# Fitting a minibinder to a DUF427 protein

How can a small helical protein grip a surface that mixes oily side chains, charged groups and exposed backbone? Covering nonpolar atoms is generally favorable, but every polar group that loses its water needs a new partner. This is the problem posed by a site on a DUF427 domain-containing protein from Flavobacteriaceae.

Target sequence: MRKERKVPEWLKKSRESWSNTGEKRPPFATVPKDGQRSVWDFPRPPAIEKVNKPVLVKYDDHILAESKNALMVLETASPPTYYIPNSDIDTGFLVKMEGRTSMCEWKGSASYWALKINPSQPIAWLYPNPFTEFEALKDHIAFYPQNLECFVDGERVEAQPGAFYAGWITPDLTGPFKGEKGTEHW

Starting binder sequence: SELEEFKRLLRQLREAVRRGDYERAMLLVDKMIEMVMSSDMFKEYEPEYYRLAEEVAKRLGFRFIVH

The two are predicted to dock like this:
Amino acid sequence: MRKERKVPEWLKKSRESWSNTGEKRPPFATVPKDGQRSVWDFPRPPAIEKVNKPVLVKYDDHILAESKNALMVLETASPPTYYIPNSDIDTGFLVKMEGRTSMCEWKGSASYWALKINPSQPIAWLYPNPFTEFEALKDHIAFYPQNLECFVDGERVEAQPGAFYAGWITPDLTGPFKGEKGTEHW
Amino acid sequence: SELEEFKRLLRQLREAVRRGDYERAMLLVDKMIEMVMSSDMFKEYEPEYYRLAEEVAKRLGFRFIVH
């Protein structure tokens, strides 16, 4: 039986709480130079864009993922998170972490995944049943650059600050970037 | 029934939280999230479920609501 994915009422209120939505850059944001994008110009609600560049994810010498079909999610204040289709991932090296879940007001509930060789450390997440607006993310996996070597167009990304987010910082982005303690409202 | 199973799991979740067994509580939260996300039949119980999930995650040092 098909069921429409519904956003709970209390979670709808979370969608409404943001003071920055990409329409007006706050004065503390770094002014982007030619060829750069401010993460403060990214929208809320978040947007999904195709990544028209090759994406590579490695752990030591092992290629976990290699894709020309990745998606990225753009949200105000954050570097983009990259989502790679399952078909481009060596999923046999991954194991689901039981007892690890979270809820995003935009995307739905997330499950967390680790390398089989280090099953207590989360290195990836996915949305098994994303909310309708983010259905495109189904059967895609996102990876933490804090714990893996992640590349866009051959260039290694920097990790978004903090422990809870895994945005990929590329040189074309300007911040400041959400993630440190005290930036939860960003 | 699926509803009765959810209510049984919710009772176990309340007990685990009461006892301070937050790792067990989080396993219950994880098991129950798929039920909540796949059906409206649990609507009456969802506010309590989400409140407990948030408390348990906080006690374990992570956030249940991640933006």

The 67-residue binder meets the target with its second and third helices and its C-terminal tail. Each variant is compared with the reference, the best design so far. All structures and binding effects here are computed, not measured, and may be mistaken.

## Asp30→Leu

Binder Asp30, in helix 2, touches target Gly99 and Thr101 and hydrogen-bonds to the Gly99 backbone, but lies near the similarly charged target Glu98. What happens with an uncharged leucine here?

Result: Predicted binding is greatly reduced, and no reliable pose emerges. Losing the hydrogen bond may cost more than relieving the repulsion gains.

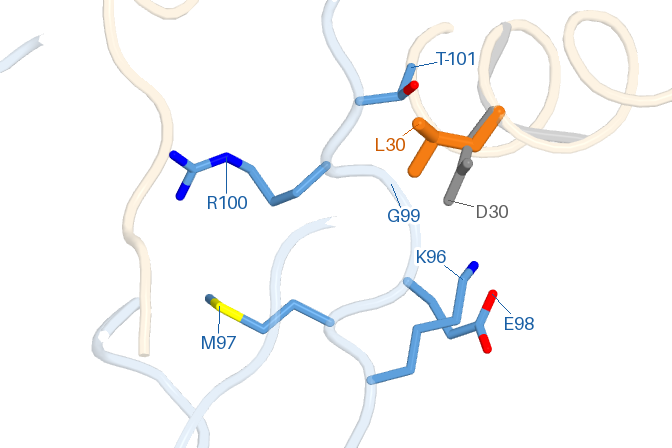
Asp30→Leu overlaid on the reference pose near target Glu98, Gly99 and Thr101, with the old side chain gray, the new one orange and target residues blue. Throughout, dashed lines are the polar contacts of just the one model drawn; the text follows the consensus of the predictions, so the two can differ.

## Val66→Phe

In the binder's tail, Val66 rests against target Ser102 and shares a backbone hydrogen bond with target Met103. How does a larger phenylalanine fare?

Result: The mutation is predicted to diminish binding. Both contacts survive and the ring also reaches target Phe164, so the contacts alone do not explain the decline.

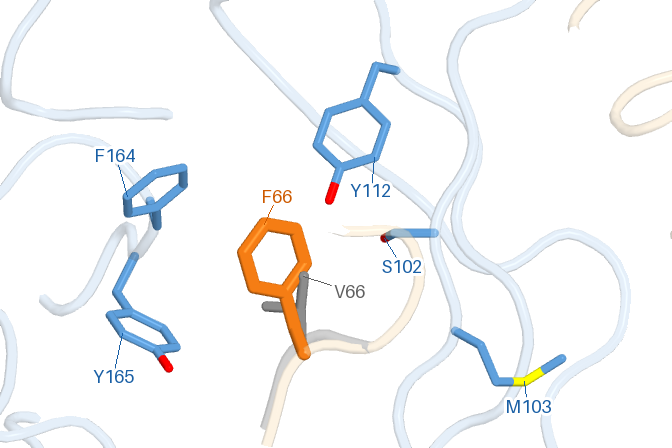
Val66→Phe beside target Ser102, Met103 and Phe164.

## Met26→Leu

Binder Met26, in helix 2, lies against target Gly99. Does it matter if leucine takes its place?

Result: Predicted binding is sharply reduced, and the binder cannot be placed with confidence. Flexible methionine may fit against the glycine backbone in a way that branched leucine cannot.

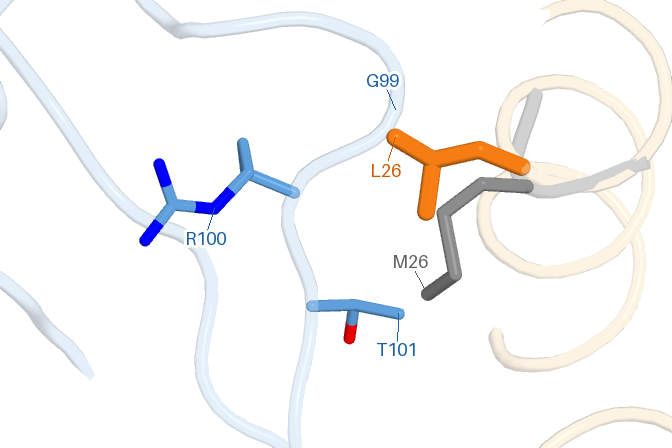
Met26→Leu overlaid on the reference pose near target Gly99, Arg100 and Thr101.

## Asp30→Asn

Asparagine resembles binder Asp30, which bonds to the target Gly99 backbone, but brings no charge near target Glu98. What does this substitution do?

Result: It is predicted to diminish binding severely, leaving no dependable pose. Since both neutral replacements fail, the carboxylate itself probably matters, perhaps as a stronger hydrogen-bond acceptor.

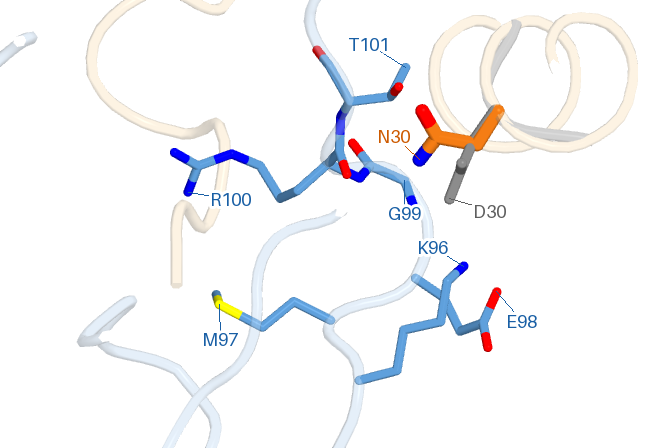
Asp30→Asn overlaid on the reference pose near target Glu98, Gly99 and Thr101.

## Ser38→Tyr

Binder Ser38, in helix 2, only grazes target Lys3. What follows when it becomes tyrosine?

Result: Predicted binding is improved, and this variant becomes the reference. Tyr38 lies against target Arg5 and Asn129 and hydrogen-bonds to the latter. Its ring and hydroxyl probably span a gap too wide for serine.

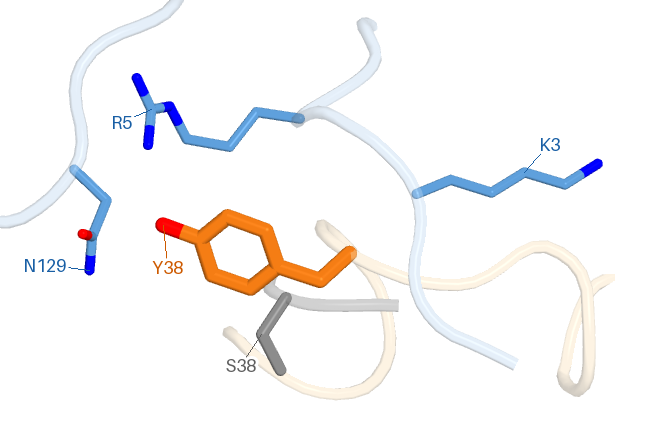
Ser38→Tyr among target Lys3, Arg5 and Asn129.

## Ile33→Leu

Binder Ile33, in helix 2, contacts target Met103 and Ser109. Leucine has the same atoms, branched differently. Can the site tell them apart?

Result: Predicted binding is reduced. Leu33 keeps both partners and adds target Thr101, but binder Tyr38 loses its packing against target Asn129. The altered shape may shift how the helix sits.

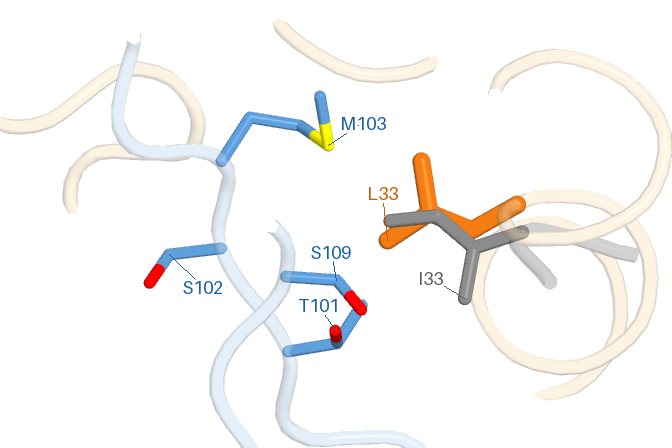
Ile33→Leu beside target Thr101, Met103 and Ser109.

## Leu27→Phe

Binder Leu27, also in helix 2, leans on target Glu98 and Gly99. What does an aromatic ring do here?

Result: Predicted binding is essentially unchanged, so the reference stays. Phe27 merely brushes Gly99. Elsewhere, binder Ile33 and Tyr38 gain packing while a hydrogen bond and a salt bridge disappear, changes that may offset each other.

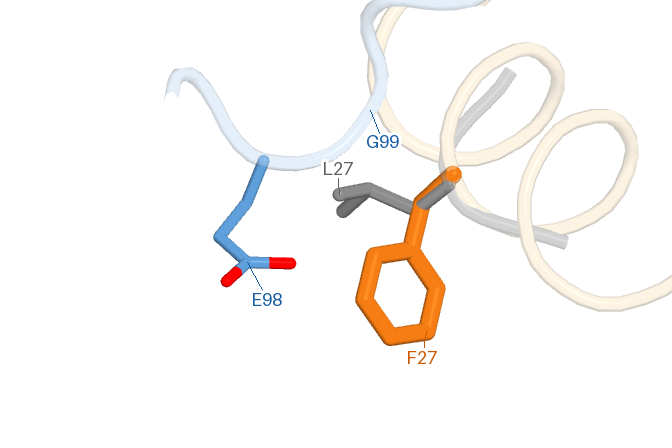
Leu27→Phe beside target Glu98 and Gly99.

## Glu34→Asp and Glu46→Ile

Binder Glu34, in helix 2, hydrogen-bonds to target Asn129, while binder Glu46, in helix 3, scarcely reaches target Pro8. What if the first is shortened and the second made nonpolar?

Result: The pair is predicted to boost binding, and both mutations enter the reference. Asp34 bonds to target Ser109, and Ile46 meets target Trp10. Binder Ile33, Val36 and Met37 gain contact with target Thr101, Trp10 and Leu11, respectively, although some interactions are lost, including the hydrogen bond from binder Tyr38. Covering the tryptophan is a plausible benefit, but neither mutation can be credited separately.

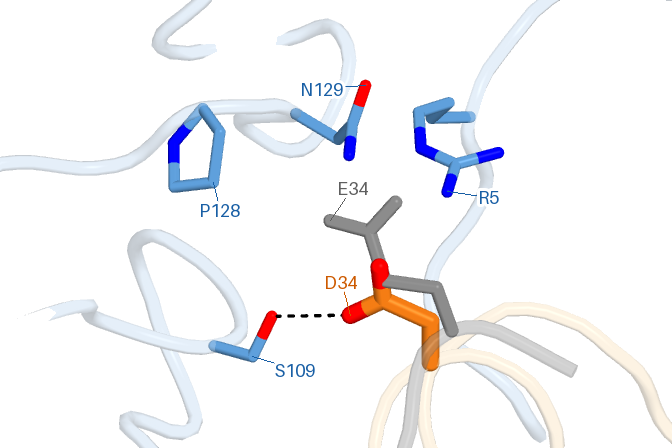
Glu34→Asp near target Arg5, Ser109 and Asn129.

## Ile46→Glu and Arg63→Glu

Binder Ile46 contacts target Trp10. In the binder's tail, Arg63 rests on target Phe164 and hydrogen-bonds to target Tyr165. How does the site respond to glutamate at both positions?

Result: Predicted binding is greatly reduced, with no trustworthy pose. A charge beside the tryptophan could be costly, but this variant cannot separate the two mutations.

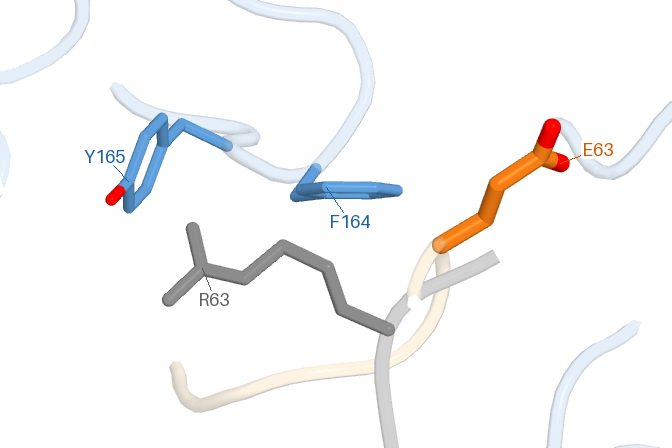
Arg63→Glu, one mutation of the pair, near target Phe164 and Tyr165.

## Arg63→Glu

What happens when only binder Arg63, the partner of target Phe164 and Tyr165, becomes glutamate?

Result: Predicted binding is about unchanged, and the reference keeps arginine. Glu63 still touches Phe164 but lacks the bond to Tyr165, while binder Val66 gains contact with target Cys104. The preceding loss therefore probably stems from Ile46→Glu or from the combination.

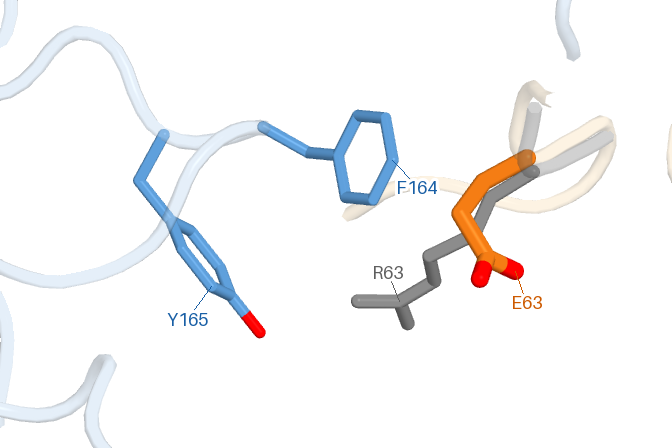
Arg63→Glu beside target Phe164 and Tyr165.

## Tyr50→Ile

In the current reference, binder Tyr50, in helix 3, makes only glancing contact with target Trp10 and Met103. What comes of a smaller isoleucine?

Result: This mutation is predicted to boost binding and is carried forward. Ile50 settles against both residues, suggesting that a compact aliphatic group fits this nonpolar patch better than a long, hydroxyl-tipped ring.

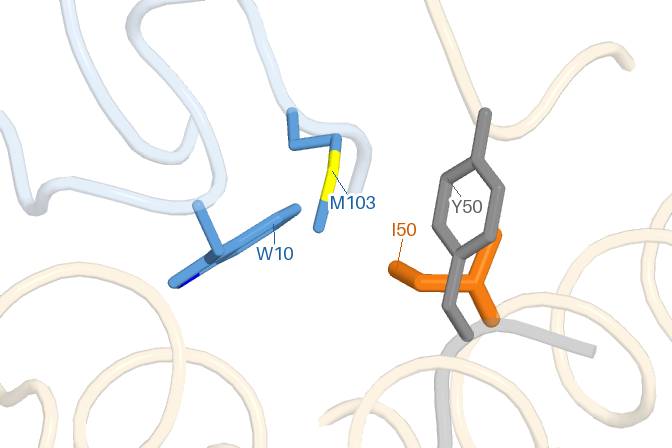
Tyr50→Ile beside target Trp10 and Met103.

## Arg63→Pro

Binder Arg63 still touches target Phe164 and bonds to target Tyr165. What is the effect of proline, which constrains the backbone?

Result: The reference stands, as predicted binding is effectively unchanged. Pro63 keeps the Phe164 contact without the hydrogen bond, again suggesting that this bond is dispensable.

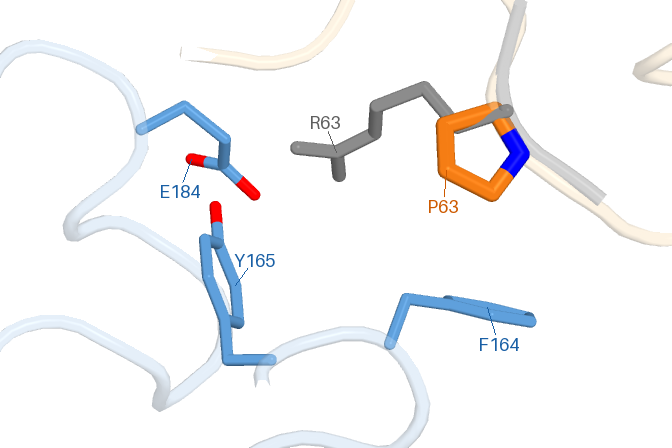
Arg63→Pro near target Phe164, Tyr165 and Glu184.

## Met37→Lys and Asp40→Arg

Binder Met37, in helix 2, nestles among target Leu11, Met103, Gly108, Ser109 and Phe131. In the following loop, binder Asp40 touches target Pro8 and Glu9 and bonds to the Glu9 backbone. What if both become positively charged?

Result: Together they are predicted to diminish binding drastically, and the pose becomes uncertain. Burying lysine's charge in a largely nonpolar pocket is a likely cause, though the change at position 40 may contribute.

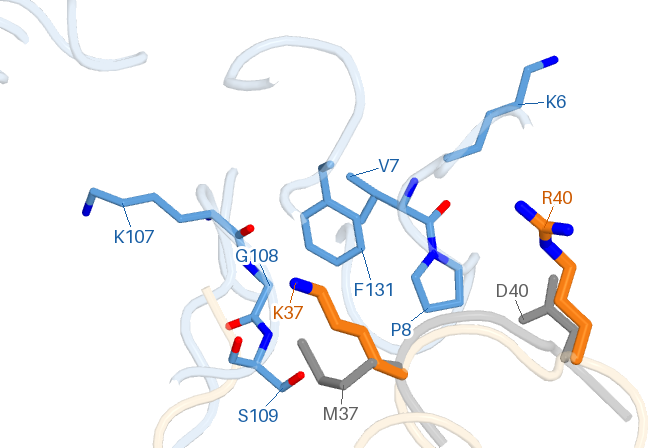
Met37→Lys and Asp40→Arg overlaid on the reference pose near target Pro8, Gly108, Ser109 and Phe131.

## Phe64→Ile

Phe64, in the binder's tail, lies along target Thr101, Ser102 and Met103 and pairs with the Met103 backbone. How does isoleucine compare?

Result: Predicted binding is roughly unchanged, and phenylalanine stays. Ile64 loses contact with Ser102 but retains the other two partners and the backbone hydrogen bond, which may matter more than the ring.

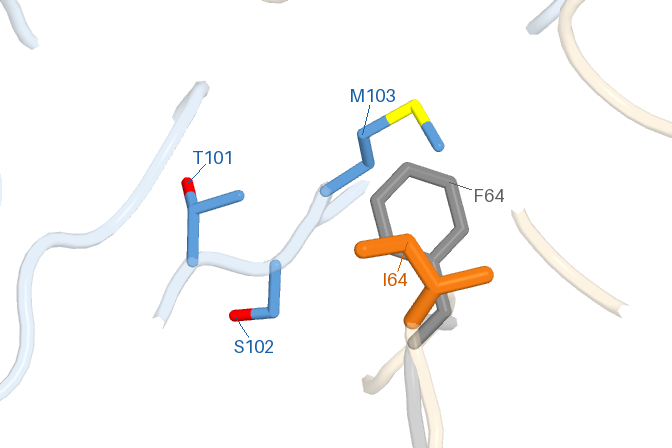
Phe64→Ile along target Thr101, Ser102 and Met103.

## Ile46→Leu and Arg63→Pro

Binder Ile46 meets target Trp10, and binder Arg63 meets target Phe164 and Tyr165. What do leucine and proline do together?

Result: They leave predicted binding practically unchanged and are not adopted. Leu46 still contacts Trp10, although binder Val36 no longer does, and Pro63 still contacts Phe164. Either aliphatic side chain seems to serve at position 46.

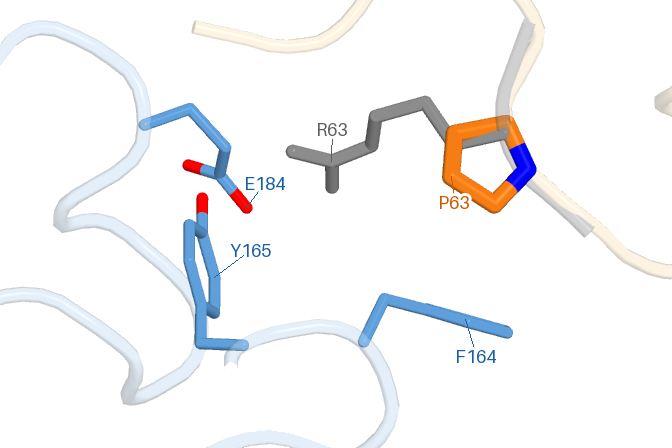
Arg63→Pro, one mutation of the pair, near target Phe164, Tyr165 and Glu184.

## What does this target want?

The best design carries Glu34→Asp, Ser38→Tyr, Glu46→Ile and Tyr50→Ile. Its predicted binding is greatly improved over the start, and its interface is modelled with confidence.

Final binder sequence: SELEEFKRLLRQLREAVRRGDYERAMLLVDKMIDMVMYSDMFKEYIPEYIRLAEEVAKRLGFRFIVH

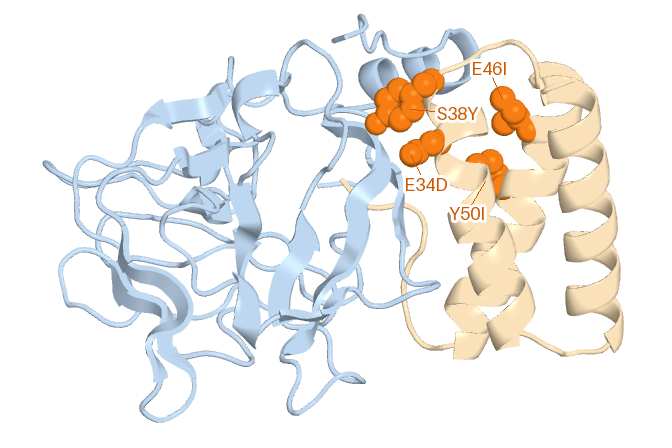
The final complex, with the target pale blue, the binder pale orange and side chains that differ from the start as orange spheres.

On the binder's helix 2, the predictions favor Met26 and Asp30 against the target's Gly99 loop, Ile33 against target Met103, and nonpolar Met37 near target Leu11 and Phe131. They also favor Tyr38 reaching target Arg5 and Asn129. Binder Asp34 bonds to target Ser109, though its own contribution is unknown.

On helix 3, they favor aliphatic side chains at positions 46 and 50, covering target Trp10. In the tail, binder positions 64 and 66 pair with the target Met103 backbone. Position 64 accepts phenylalanine or isoleucine, position 66 prefers valine to phenylalanine, and position 63 tolerates very different side chains.

The predictions argue against leucine at binder positions 26 and 33, against neutralizing Asp30 merely because another acid is nearby and, on evidence from paired mutations only, against charges at positions 37 and 46.